User: The target is GrpE from Leptospira.
Target sequence: MSETNETIETKVEGSAPVEETEVLSDEAMKTAMDGVEQELDKAKKEIDTLKDSWLRERAEFQNYKRRTANDLLNARKESIKRFAEGFLGALDNLERVTSVTNASDEVKAFIDGISMIQKEFLGVLEKEGIKRLDPTGIAFDPMFMEAIVSEESPDFQEETVVETYQKGYYFEDGDSKQPIRPARVKVGKPQS
Starting minibinder: SSESREEDAEYLRELISALFALFLIIEEFEFDFDDDFFDDEADIFYTALKSAEKLFLRVESSS

Computed backbone of the complex, before any changes:
């Protein structure tokens, strides 16, 4: 709480202390004691007010810290998703180039080393929640897959992915999965 | 043979292009957010890019 209470100032009553006299009448002594009790009671209430104000200000600061931390986490996730589309395209191109079968032994050995670096990069993406989807052999799911080609056969009892032409990617955050890029697949359909 | 070296050179050109594209994307990401998220990976790709360039030049000069 950054608010300053300009009206905290109240009229002070019963603060007329008796500064001297070794001997006081019973009535004067009672009046002095009542004044001290009133001042003590006012001080206790002021302390309670300040404690309440301090606790409220602390709670507001903790709420601000929590909100700011959540905003930073969400901004980081959105930044990673935004760049993932570029990363995935370049990563697909690298994977195509590293799938060479007829290069010389020297060039092929170098390409194999690059493939290991590519796997490490995918591991970093996985730690950040980006998962690769290769759905060959499982049921078709249009949320994460795009059917480019289909075939009909009595061998299929439901729409099933026969082949994956391009792997998909999704962001996984706890129980939530959000597609980044659908897998592009060939779907087998039951004959109708 | 000269056909094998030409194929090697073509593969290395494509590899260099792919590595450079990845390097630029990673650098742009880190620059935009001042974050070392892919710090090790950027260095690794840059080193791989330089090694690919050296190998390309060797293949070209031997043909």
């Amino acid at each position: 709480m950054s608010e300053t209470n300009e009206t905290i100032e109240t009229k002070v009553e019963g603060s007329a202390p008796v500064e001297e006299t070794e001997v006081l009448s019973d009535e004067a002594m009672k009046t002095a004691m009542d004044g001290v009790e009133q001042e003590l009671d006012k001080a206790k209430k002021e302390i309670d007010t300040l404690k309440d104000s301090w606790l409220r200000e602390r709670a507001e600061f903790q709420n601000y810290k929590r909100r700011t931390a959540n905003d930073l986490l969400n901004a980081r996730k959105e930044s990673i998703k935004r760049f993932a589309e570029g990363f995935l395209g370049a990563l697909d191109n690298l994977e195509r180039v590293t799938s060479v079968t007829n290069a010389s032994d020297e060039v092929k050995a170098f390409i194999d080393g690059i493939s290991m670096i590519q796997k490490e990069f995918l591991g970093v993406l996985e730690k950040e929640g980006i998962k690769r989807l290769d759905p060959t052999g499982i049921a078709f799911d249009p949320m994460f897959m795009e059917a480019i080609v289909s075939e009909e056969s009595p061998d299929f009892q439901e729409e099933t992915v026969v082949e994956t032409y391009q792997k998909g990617y999704y962001f996984e955050d706890g129980d939530s999965k959000q597609p980044i890029r659908p897998a592009r697949v060939k779907v087998g359909k039951p004959q109708s | 043979s000269s056909e094998s070296r030409e194929e090697d050179a073509e593969y290395l050109r494509e590899l260099i292009s792919a590595l450079f594209a990845l390097f630029l994307i990673i650098e742009e990401f880190e620059f935009d957010f001042d974050d070392d998220f892919f710090d090790d990976e950027a260095d690794i790709f840059y080193t791989a890019l330089k090694s690919a360039e050296k190998l390309f030049l060797r293949v070209e000069s031997s043909s």

Expert: Every structure and binding outcome discussed here comes from computation, not experiment.

User: Is the interaction with the target likely to be reinforced by L22->I?

Expert: Yes, the prediction is a large gain, and this becomes the baseline. In the binder's first helix, L22 lies against target A90, L91 and L94. Isoleucine keeps A90 and L94 but trades L91 for F87. Its branch nearer the backbone may fit this hydrophobic patch better, though the contacts hardly explain so large a gain.

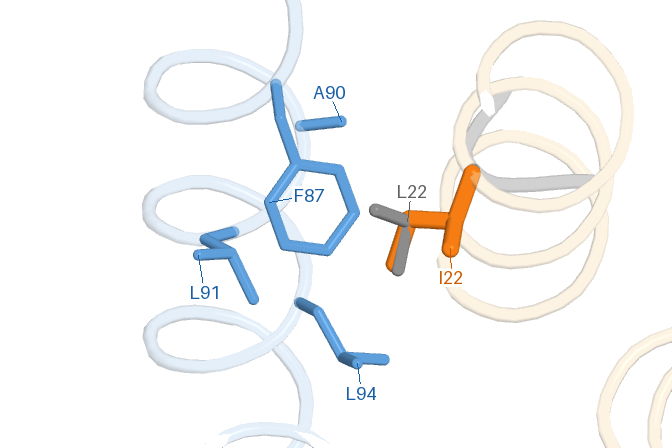
L22->I beside target F87, A90, L91 and L94, with the old side chain gray, the new one orange and target residues blue. These views use one predicted model apiece and draw its polar contacts as dashes; the description keeps to bonds found in a majority of the models.

User: Would ordering F38->W give me a better binder than I have now?

Expert: No, an equivalent binder is predicted, so F38 stays. From the loop between the binder's helices, it touches target F83, F121, V124 and L125. Tryptophan exchanges F83 for E128, so the larger ring seems merely to shift the contact.

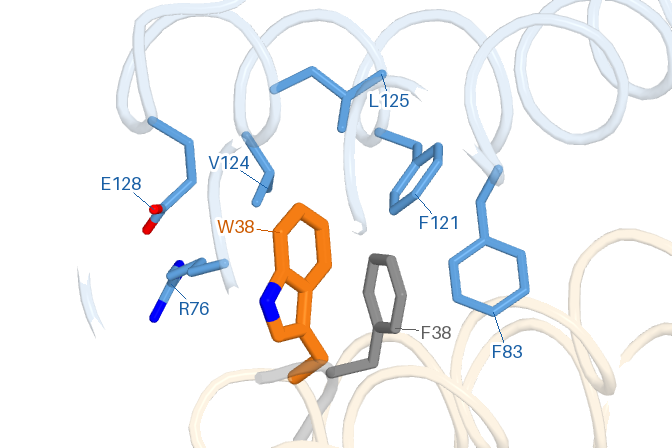
F38->W with target F83, F121, V124, L125 and E128.

User: If we introduced A52->M, should we expect the binder to improve?

Expert: No, expect a steep decline, so we keep A52. This alanine in the binder's second helix sits against target F110. With methionine, the complex cannot be modelled reliably, perhaps because there is no room for a long side chain.

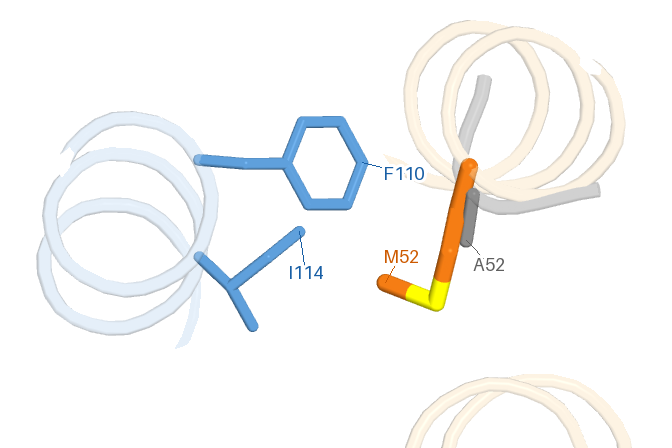
A52->M near target F110 and I114.

User: Is the interaction likely to be reinforced by L12->F/R58->H?

Expert: No, it is predicted to be severely undermined, and both are dropped. Binder L12 touches target V107, and binder R58 forms a salt bridge with target E106. The new design has no dependable placement. The phenyl ring might crowd V107, or the shorter, mostly neutral histidine might lose the bridge, but their effects cannot be separated.

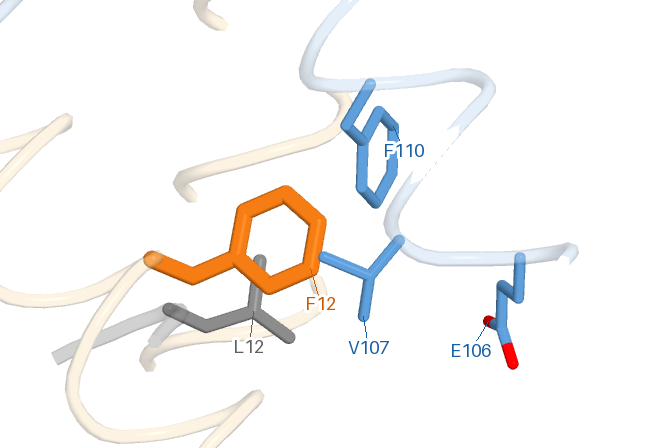
L12->F near target E106, V107 and F110.

User: Would R5->K give me a better binder?

Expert: No, it is predicted to be equivalent, and the baseline stands. Near the binder's N-terminus, R5 only grazes target E106. Lysine keeps the charge but makes no lasting contact, so little seems to be at stake.

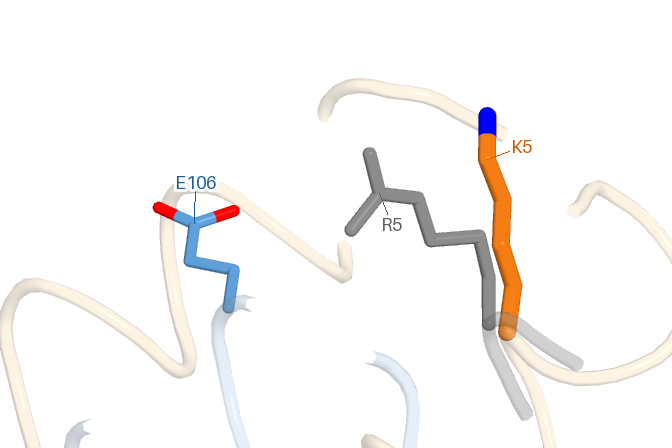
R5->K near target E106.

User: Should we expect an improvement from I26->M?

Expert: No, expect a decline, so I26 stays. Both side chains reach from the first helix to target F83 and F121. Contacts shift elsewhere, with binder F38 losing target V124 and L125 while binder L19 gains target L94. Flexible methionine may brace the aromatic patch less well than isoleucine.

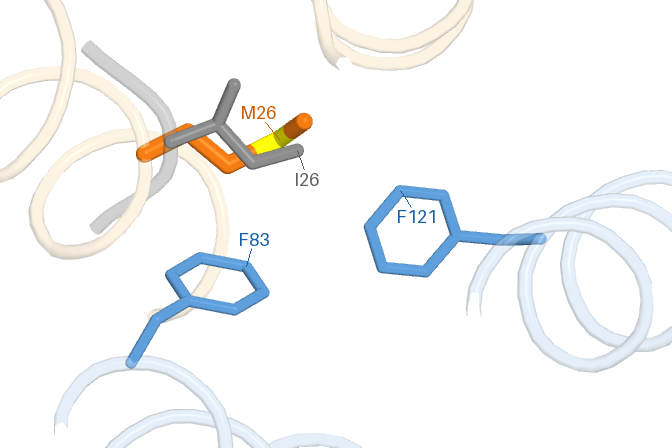
I26->M with target F83 and F121.

User: Is L19->I likely to reinforce the interaction?

Expert: No, a large loss is predicted, and we keep L19. It contacts target I114 from the first helix, whereas the isoleucine design finds no convincing binding position. Branching near the backbone may spoil the fit or the helix here, although the same exchange helps at binder position 22.

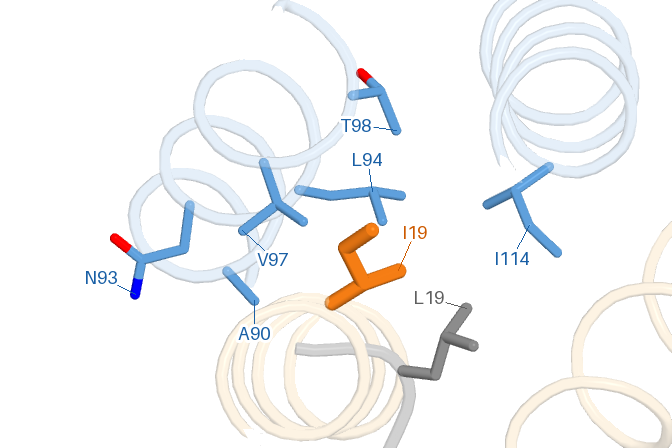
L19->I laid onto the earlier design's pose, near target L94, V97 and I114.

User: Would ordering Y11->I/F29->Y get me a better binder?

Expert: Yes, a better binder is predicted, and both join the baseline. Binder I11 keeps tyrosine's contacts with the target loop at V100, N102 and A103, but loses its hydrogen bond to N102. Binder Y29 meets target S79 and F83, as phenylalanine does, and binder L19 gains target L94. A compact hydrophobic residue may suit that loop, but neither substitution can be credited alone.

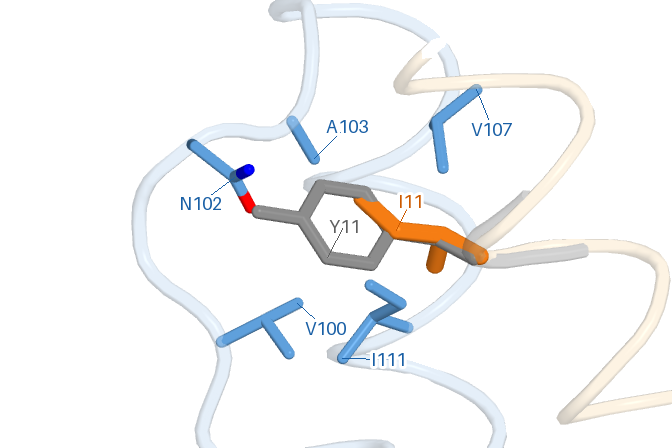
Y11->I beside target V100, N102 and A103.

User: If we introduced D35->S/F38->L/S51->R, should we expect improvement?

Expert: No, expect no meaningful change, and none is kept. In the binder's loop, S35 loses aspartate's faint contact with target R76, while L38 holds target F83 and F121 but gives up V124 and L125. Binder position 51 touches target F110 either way. Leucine may preserve enough hydrophobic contact at 38.

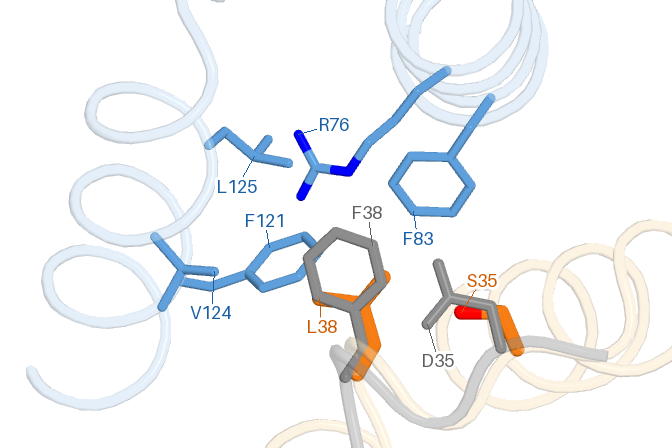
F38->L and D35->S with target R76, F83, F121, V124 and L125.

User: Is the interaction likely to be reinforced by F37->Y?

Expert: No, it is likely left as is, and so is the baseline. Binder loop residue F37 rests against target V124 and E128. Tyrosine loses V124 but hydrogen bonds to target K127 and E128. Such exposed bonds compete with water, which may be why they bring no net gain.

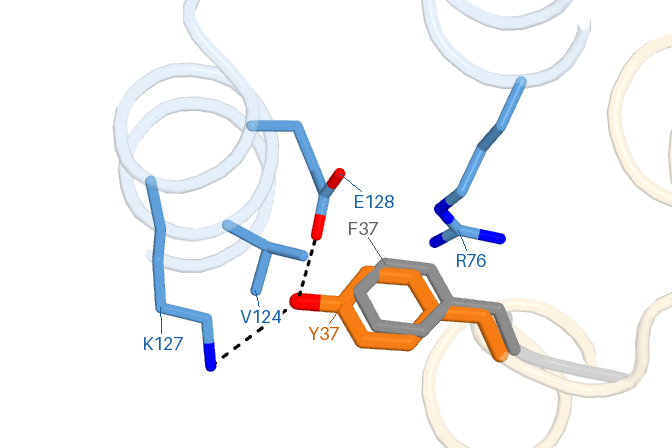
F37->Y with target V124, K127 and E128.

User: Would a design with A21->V be a better binder?

Expert: No, the prediction is an equivalent one, so it is set aside. Binder A21 has no persistent target contact, and valine just brushes target A90, apparently too little to matter.

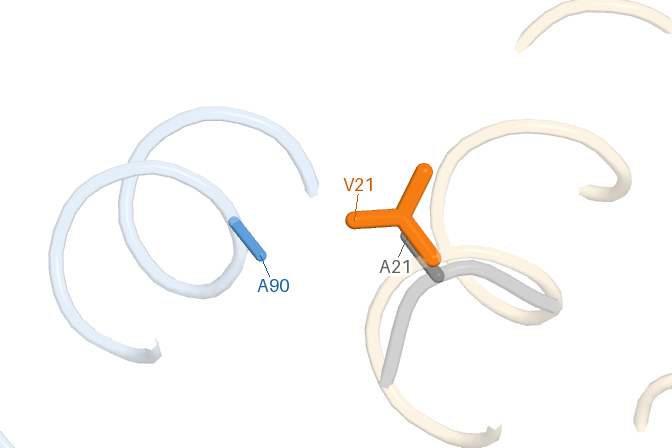
A21->V near target A90.

User: Should we expect improvement if we introduce A21->V/I25->A/F37->S?

Expert: Yes, improvement is expected, and all three enter the baseline. Binder V21 now rests on target A90. Binder position 25 shifts from target F83 and F87 to G86 and F87, while binder S37 gives up target V124 and E128. Binder A18 also gains target A90, and binder I22 trades target L94 for F121. A small residue facing glycine may let the helices settle closer. Since valine alone makes no real difference, the gain probably needs at least one of the other substitutions.

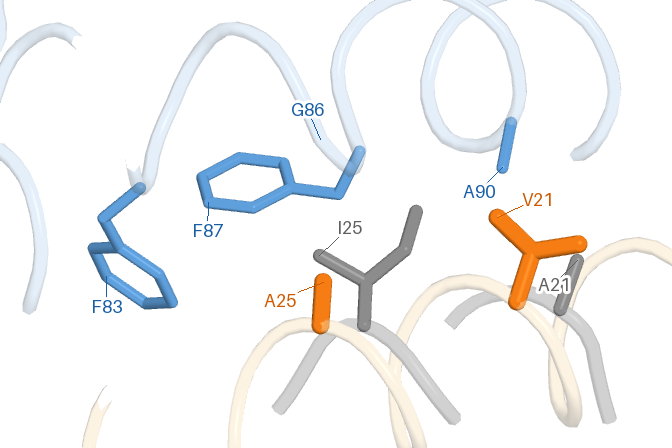
I25->A and A21->V with target F83, G86, F87 and A90.

User: Is L15->I/A18->N likely to reinforce the interaction?

Expert: No, it is likely left as is, and neither is kept. In the first helix, binder I15 retains target V97 and exchanges F110 for L94 and I114. Binder N18 keeps target A90 and L94 and adds a hydrogen bond to N93, while binder L19 loses L94. The gains and losses may cancel.

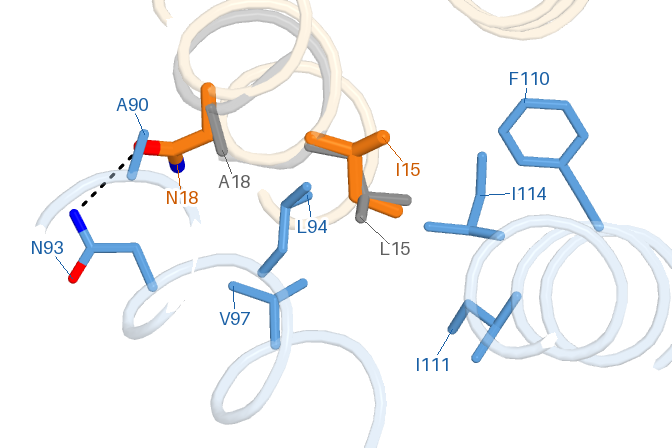
L15->I and A18->N with target A90, N93, L94, V97, F110 and I114.

User: Would ordering L15->I/E41->Q give me a better binder?

Expert: No, an equivalent binder is predicted, leaving the baseline unchanged. Binder I15 makes the same exchange as before. In the second helix, binder Q41 keeps glutamate's contacts with target F121 and V124 and hydrogen bonds to target E120. Removing a negative charge beside E120 looks sensible, yet this pair shows no benefit.

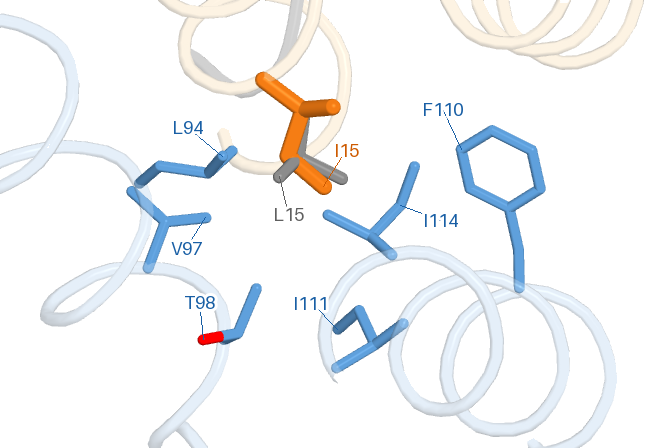
L15->I with target L94, V97, F110 and I114.

User: If we introduced I11->R/D35->L/F38->V, should we expect the binder to improve?

Expert: No, expect a decline, so all are dropped. Binder R11 keeps target V100, loses A103 and hydrogen bonds to N102. Binder L35 forfeits the salt bridge that D35 now makes with target R76, and binder V38 loses target F83, V124 and E128. The bridge from binder E14 to target R96 also goes. Valine may be too short at 38, where leucine and tryptophan still reach the target, but any of the three could be responsible.

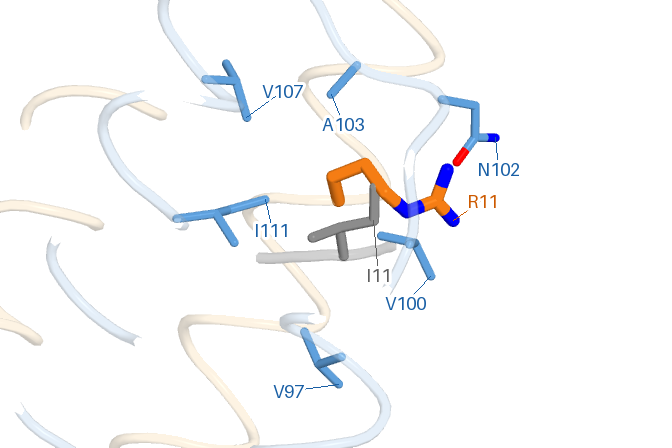
I11->R beside target V100, N102 and A103.

User: Is the interaction likely to be reinforced by F33->Q/D35->E/R58->K?

Expert: No, it is likely left as is, and none is kept. Binder Q33 replaces a ring contact with a hydrogen bond to target S79. Binder E35 loses the salt bridge to target R76, suggesting that it is dispensable, while binder K58 preserves the one to target E106.

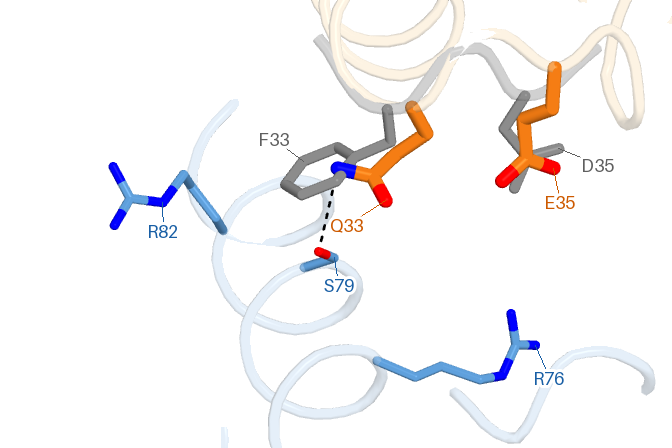
F33->Q and D35->E near target R76, S79 and R82.

User: Which design is best overall, and what does this target want from a binder?

Expert: The best carries Y11->I/A21->V/L22->I/I25->A/F29->Y/F37->S. It has a confidently modelled interface and is predicted to bind far better than the start.
Final sequence: SSESREEDAEILRELISALFVIFLAIEEYEFDFDDDSFDDEADIFYTALKSAEKLFLRVESSS

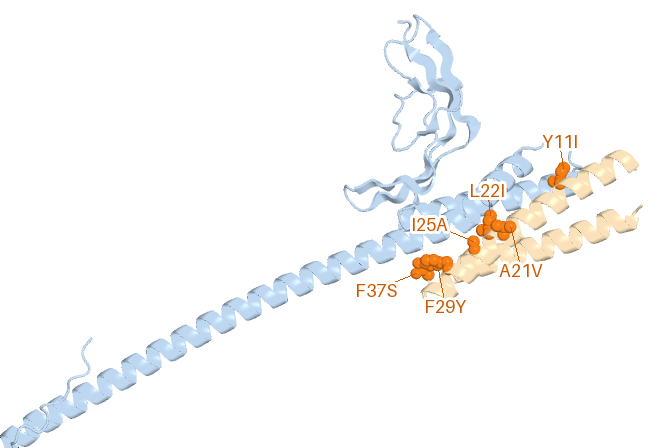
The final complex, with the target pale blue, the binder pale orange and side chains that differ from the start as orange spheres.

The predictions favor closely fitted hydrophobic side chains along the binder's first helix: L19 against target L94, I22 against target A90, L91 and F121, and I26 against target F83 and F121. Binder position 15 appears to accept leucine or isoleucine. Binder I11 at the target loop, Y29 by target F83, V21 by target A90 and A25 opposite target G86 are favored, though only as parts of combinations.

Beyond that helix, the predictions favor a sizeable hydrophobic residue at binder position 38 and alanine at 52, facing target F110, while 37 needs no ring. Binder I44 and F45 cover target I117, binder D8 hydrogen bonds to target S104, and binder E14 pairs with target R96, but none of these is varied. A positive residue at binder position 58 keeps the bridge to target E106.

Avoid isoleucine at binder position 19 and methionine at 26 or 52, along with the combinations L12->F/R58->H and I11->R/D35->L/F38->V. Designs that add hydrogen bonds at the rim show no predicted gain, so hydrophobic fit appears to matter most.